User: The target is a DUF1273 domain-containing protein from Clostridia.

Target sequence: MVIAFLGHSDFIGWAEYESTMMHLLKAIIGEEAVDFYLGGYGNFDSFAYECCRKYKLNNKRCNLVFVTPYVTEEYQRTRLQYEKERYDCILYPEIEDKPLRFAITYRNRAMIDSADVVIAYIRKTYGGAYKTYRYAIGKNKTVINLADEEALQRFCI

Starting binder: GFDYEKLAEEVKEEFLKEYTIEGLVEEIVAEGYFDLYLIYGDNEKFEDMLFERFLEEQGELTEEASEELNKLFYKLSGEMFDEIQEMYEEAQ

Structure prediction before any mutation:
């Protein structure tokens, strides 16, 4: 099972949503093996990382996967060395043929394309996170938006 | 109707008062770890300023308005990215 995470970079709801996220992960994953696809940019991605790390403490069949937008030699030597210590593996999406200025956008789409479930925090109807959210909906992915209380009721949360 | 181009140019001018092209290039050079001009190509800060200014003035983001603002966002952010990239390469 692959779970991807998608939310606004200015997310400030850590204390408000941590318990909800942990219960949601347990409900979605059950006893399955899981790969957590993480982007590493912004507050929601940091929040998701810590929740997945805590989940991993009690669940041996899971991997933390950093999905990198860049493969330049400098980026690999610097930022990726740091991320390699925090993640179980690094995923290099096939985005080399895409415009470089949109590397993060195409990295995010690659994460969505691989995902079985997308856990999101979307309140704005504009911006990169919202556009990726609309991409996921258009691909008919299972998307669970933490900002939508009705969506959470399906998991008794 | 509403003059989306005028709004977008005004927001761009406001953005560049705080985030000058030279200042952005200096930040990219100072990081030393990243090819940060690729990150600034998305220009999330400018995007937020543009859409938030429109919402403050008009109160609602219709599908038509969203399409016009996105068109202008990509045009203007692309132009700024090109300037950043040009200046960064000259500084190398």
């Amino acid at each position: 099972m692959v779970i991807a995470f998608l939310g606004h970079s200015d997310f400030i709801g850590w204390a408000e949503y941590e318990s909800t996220m942990m219960h949601l992960l347990k409900a979605i994953i059950g006893e399955e093996a899981v790969d957590f696809y993480l982007g590493g940019y912004g507050n929601f991605d940091s929040f998701a990382y810590e929740c997945c790390r805590k989940y991993k403490l009690n669940n041996k069949r899971c991997n933390l996967v950093f999905v990198t937008p860049y493969v330049t030699e400098e980026y690999q030597r610097t930022r990726l060395q740091y991320e390699k210590e925090r993640y179980d593996c690094i995923l290099y999406p096939e985005i080399e043929d895409k415009p470089l200025r949109f590397a993060i956008t195409y990295r995010n789409r690659a994460m969505i394309d691989s995902a079985d479930v997308v856990i999101a925090y979307i309140r704005k109807t504009y911006g990169g996170a919202y556009k990726t959210y609309r991409y996921a909906i258009g691909k008919n992915k299972t998307v669970i938006n933490l900002a939508d209380e009705e969506a959470l009721q399906r998991f008794c949360i | 109707g509403f003059d989306y181009e005028k709004l977008a140019e005004e927001v761009k001018e406001e953005f560049l008062k705080e985030y000058t092209i030279e200042g952005l290039v200096e930040e990219i050079v100072a990081e030393g770890y990243f090819d940060l001009y690729l990150i600034y190509g998305d220009n999330e800060k400018f995007e937020d300023m543009l859409f938030e200014r429109f919402l403050e003035e008009q109160g609602e983001l219709t599908e038509e308005a969203s399409e016009e603002l996105n068109k202008l966002f990509y045009k203007l952010s692309g132009e700024m990215f090109d300037e950043i990239q040009e200046m960064y390469e000259e500084a190398q």

Expert: All structures and binding effects discussed here are computed predictions, not measurements.

User: What does D35Q do to the binder?

Expert: It brings a large predicted loss. D35 sits in a loop with no lasting target contact, and the mutant cannot be placed reliably on the target. Aspartate may help shape that loop, but the contacts do not establish a cause.

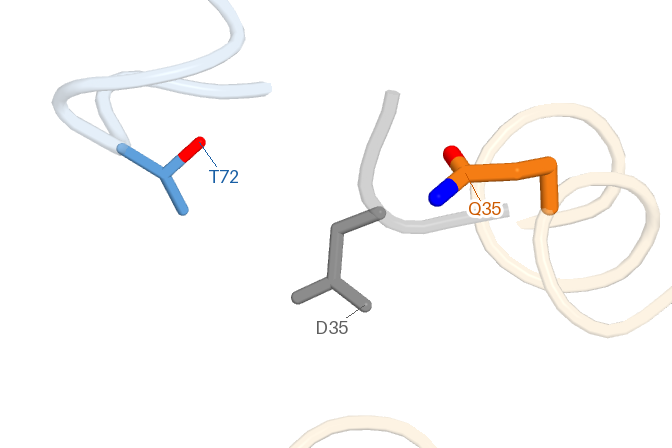
D35Q laid onto the starting pose near target T72, with the old side chain gray, the new one orange and the target blue. Throughout, dashed lines are the polar contacts of just the one model drawn; the text counts only contacts that most of the models share.

User: How about Y37T, in helix 3?

Expert: It is predicted to be tolerated, with no gain. Neither the tyrosine nor the smaller threonine holds a steady target contact in this comparison, so the starting design remains the baseline.

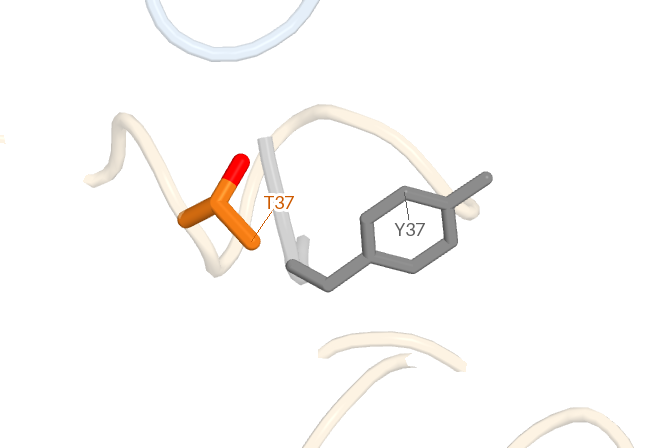
Y37T, with no target residue near enough to draw.

User: And F73L, in helix 4?

Expert: This mutant comes out behind in the prediction. Both side chains only graze target K131, and binder E47 even gains a hydrogen bond to the backbone of target G127. The contacts leave the loss unexplained.

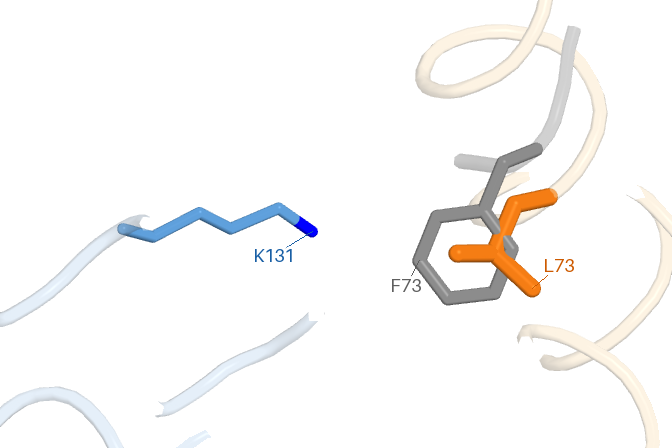
F73L beside target K131.

User: What happens with G78W, in the same helix?

Expert: It is predicted to destabilize the complex. Tryptophan rests against target R101, which glycine hardly reaches, but the binder shifts. Its Y37 gains contact with target Y70, while its Y74 and F81 lose their packing against target F102 and R101, respectively. The added bulk seems to displace existing contacts.

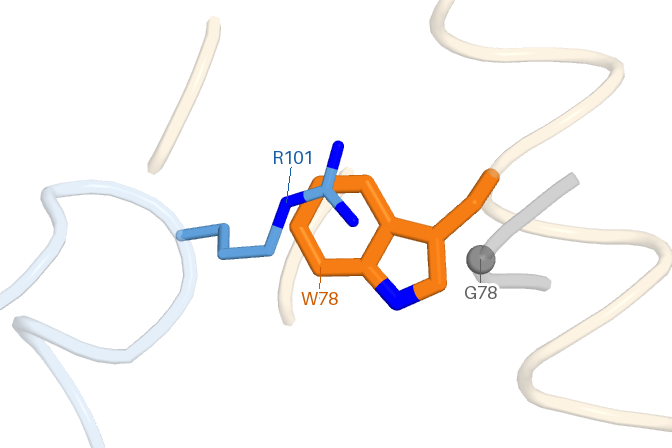
G78W beside target R101.

User: What about reversing a charge with E44R?

Expert: The mutant is predicted to bind more weakly. E44, in helix 3, hydrogen-bonds to target S9; arginine gives that up and brings a positive charge near target K131, so repulsion is a likely contributor. The pose also moves, with binder Y33 and Y37 finding new contacts and binder L38 leaving target Y70.

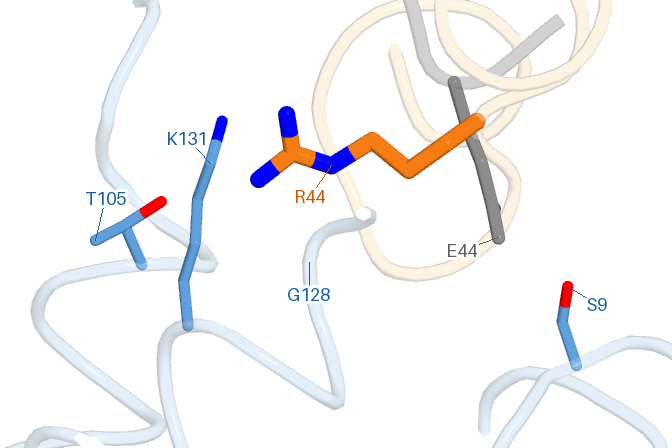
E44R with target S9, T105, G128 and K131.

User: How does L61R fare?

Expert: It gives a predicted loss. This loop leucine lies against target Y126, whereas arginine forms hydrogen bonds with target T125, including its backbone. Those bonds, which must compete with water, apparently do not repay the lost nonpolar contact.

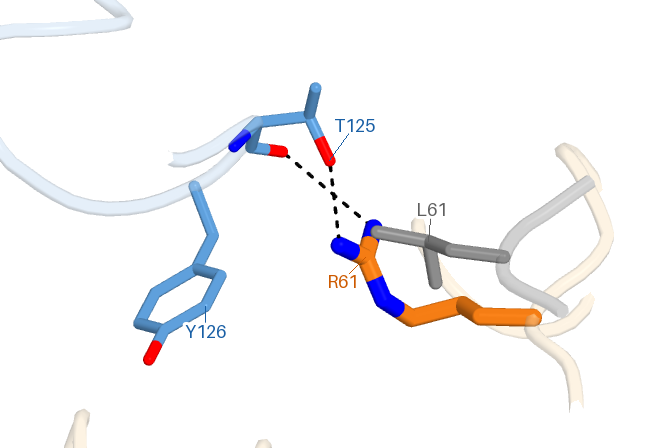
L61R with target T125 and Y126.

User: What does F81W do?

Expert: It comes out ahead in the prediction and becomes the baseline. Both residues lie against target R101 from helix 4. The broader tryptophan ring plausibly covers more of the arginine, whose flat, charged end pairs well with aromatic faces.

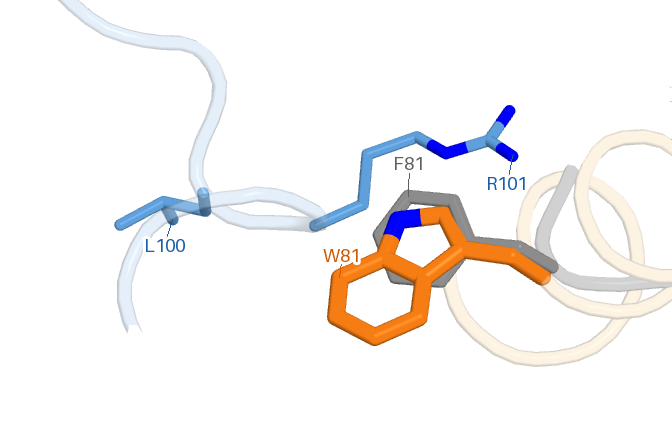
F81W with target L100 and R101.

User: On that baseline, what about Y74D?

Expert: It is predicted to be about neutral, and is not kept. Y74, in helix 4, touches target F102 and hydrogen-bonds to target K131 and the R101 backbone, while aspartate only skims R101 and K131. A negative charge near these two basic residues may offset the lost contacts.

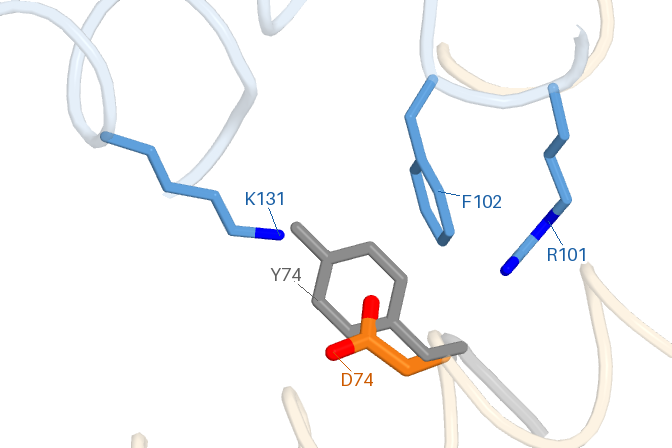
Y74D with target R101, F102 and K131.

User: And F51W, in helix 3?

Expert: It is predicted to be severely damaging. F51 sits against the ring of target Y126, and with tryptophan no reliable binding arrangement emerges. The larger ring may not fit there.

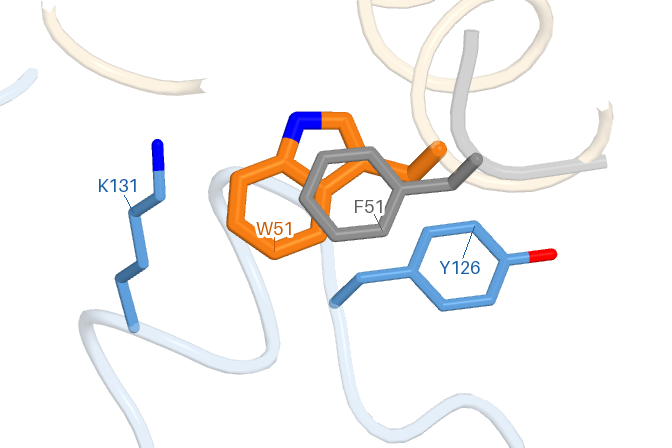
F51W with target Y126 and K131.

User: What comes of S66D, in helix 4?

Expert: The predicted loss is large. Neither residue holds on to the target, but binder L61 loses its contact with target Y126, while binder Y33 gains one with target T78. The effect looks indirect, perhaps from the new charge unsettling the loop that carries L61.

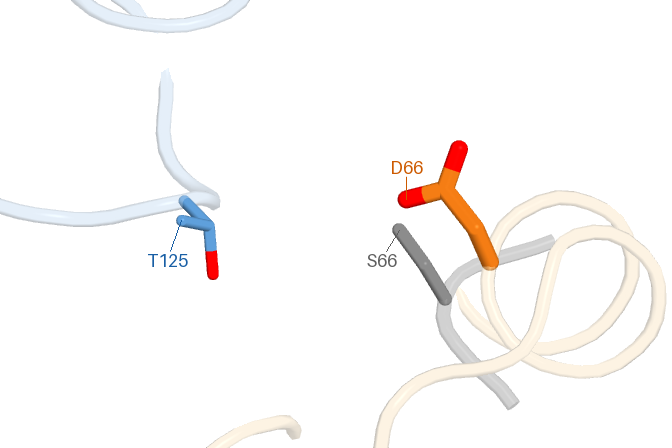
S66D near target T125.

User: How does Y40S compare with the baseline?

Expert: It falls behind in the prediction. Y40, in helix 3, nestles against target Y41 and I104. Serine keeps the I104 contact and adds a hydrogen bond to the target R101 backbone, but loses Y41, suggesting that the ring's coverage is worth more.

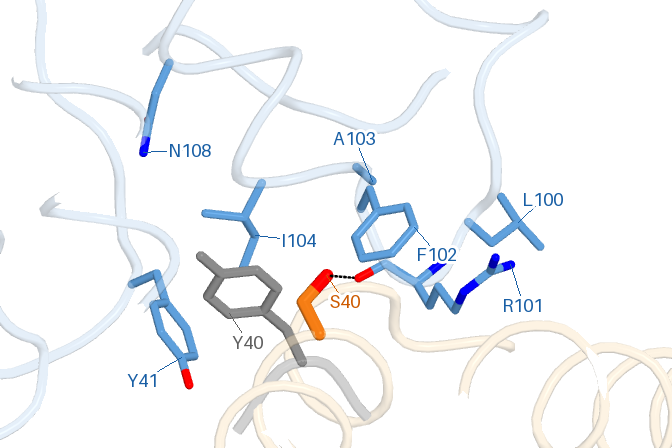
Y40S with nearby target residues, including Y41, R101 and I104.

User: And Y40E, at the same position?

Expert: It is predicted to bind far more weakly. Glutamate also keeps target I104 and loses target Y41, but without serine's hydrogen bond. Placing a charge against this nonpolar surface probably adds to the cost.

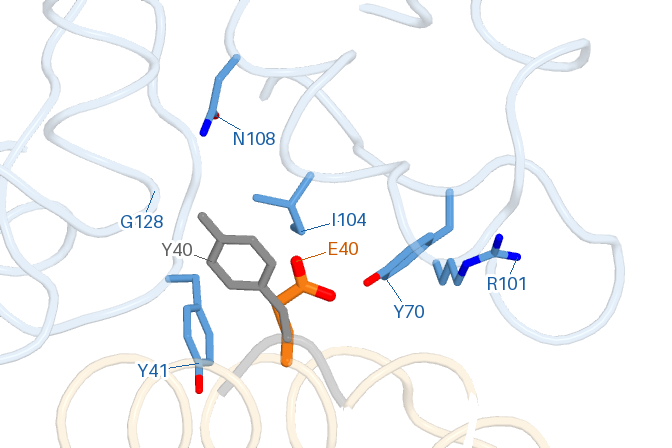
Y40E with nearby target residues, including Y41, Y70 and I104.

User: What about F51H?

Expert: It is predicted to destabilize the complex greatly. Histidine still meets target Y126, so the contacts alone do not explain it. Since both this smaller, polar ring and the larger tryptophan fare badly, the site seems to need phenylalanine's size and nonpolar character together.

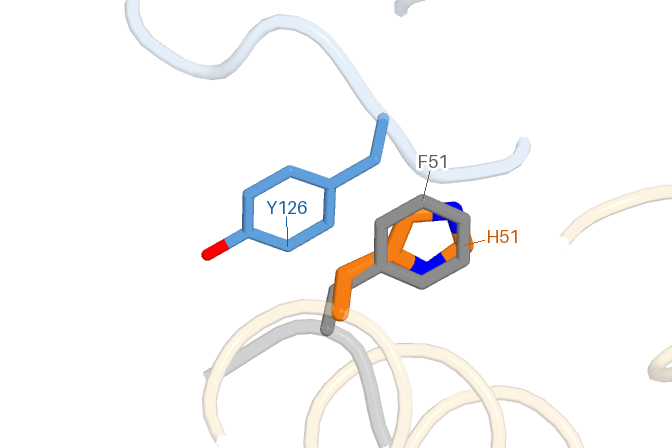
F51H beside target Y126.

User: What does D42F do, in helix 3?

Expert: It brings a large predicted gain and joins F81W in the baseline. Neither residue makes a lasting target contact, but binder L36 now reaches target I104. Phenylalanine may alter the binder's own packing and so present the helix better, though that is an inference.

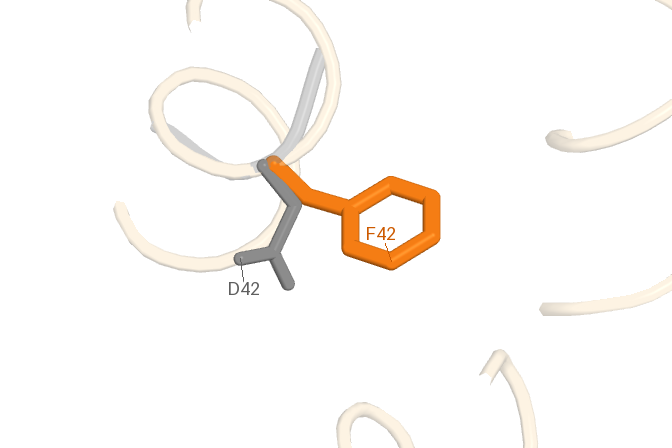
D42F, with no target residue near enough to draw.

User: How about E52K, also in helix 3?

Expert: It is predicted to be tolerated, leaving the baseline as it is. Glutamate's hydrogen bond to target Y126 dwindles to a glancing contact with lysine. Binder D48 bonds to Y126 instead, and binder Y37 and E44 gain contacts with target R107 and Y41, respectively, which may compensate.

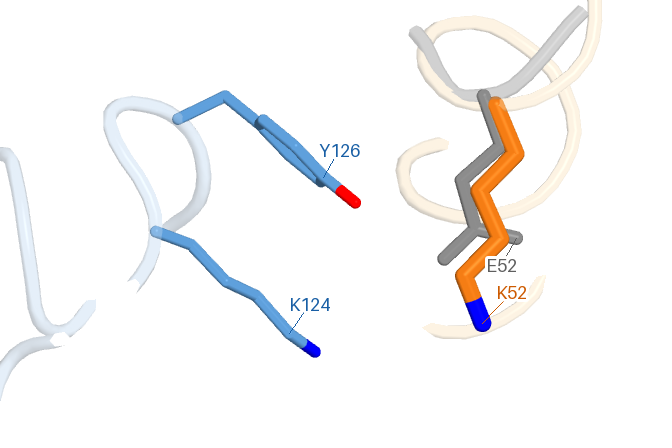
E52K with target K124 and Y126.

User: And D35E?

Expert: This mutant comes out far behind in the prediction. In the current baseline, D35 hydrogen-bonds to target Y70. Glutamate loses that bond, and three neighboring contacts go too: binder Y33 with target Y75, F34 with target L100, and L36 with target I104. Both glutamate and glutamine are one carbon longer than aspartate, so this loop probably depends on the short side chain.

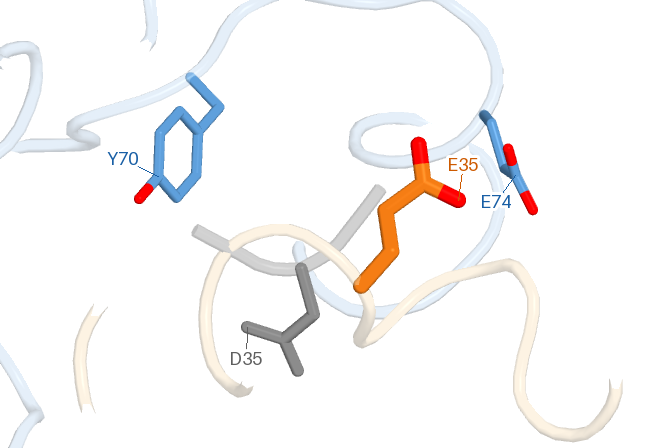
D35E with target Y70 and E74.

User: Which design is best overall, and what does this target want?

Expert: The best is F81W+D42F, a large predicted gain over the start, with a confidently modelled interface.

Its sequence: GFDYEKLAEEVKEEFLKEYTIEGLVEEIVAEGYFDLYLIYGFNEKFEDMLFERFLEEQGELTEEASEELNKLFYKLSGEMWDEIQEMYEEAQ

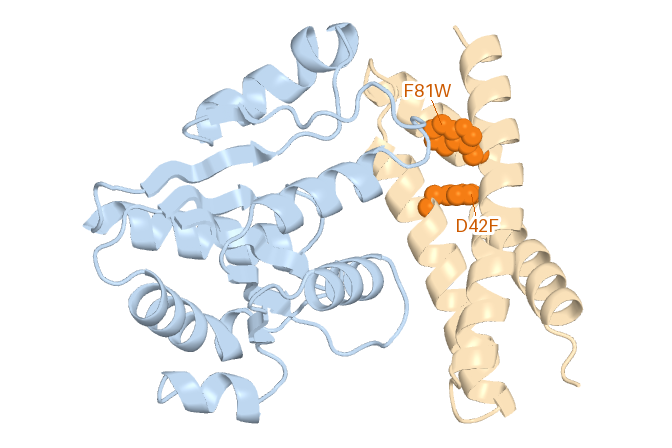
The final complex, target pale blue and binder pale orange, with the changed side chains at 42 and 81 as orange spheres.

The predictions favor aromatic and nonpolar side chains at three places. Binder F51 and L61 cover target Y126, binder Y40 covers target Y41 and I104, and binder W81 lies against target L100 and R101. Binder residues 33 to 37 also gather around target Y70, with a short aspartate preferred at 35. Phenylalanine is favored at 42 despite making no steady target contact.

Polar contacts complete the modelled interface. Binder E44 bonds to target S9 and Y41, while binder E47 and D48 form salt bridges with target K131 and K124, respectively, though neither of those two is tested by a change. Binder positions 37, 52 and 74 each tolerate the one substitution tried, but Y37 is much more engaged in the final design than when it is tested.

The predictions argue against a longer side chain at binder position 35, polar replacements at 40 or 61, another ring at 51, arginine at 44, aspartate at 66, leucine at 73 and tryptophan's bulk at 78.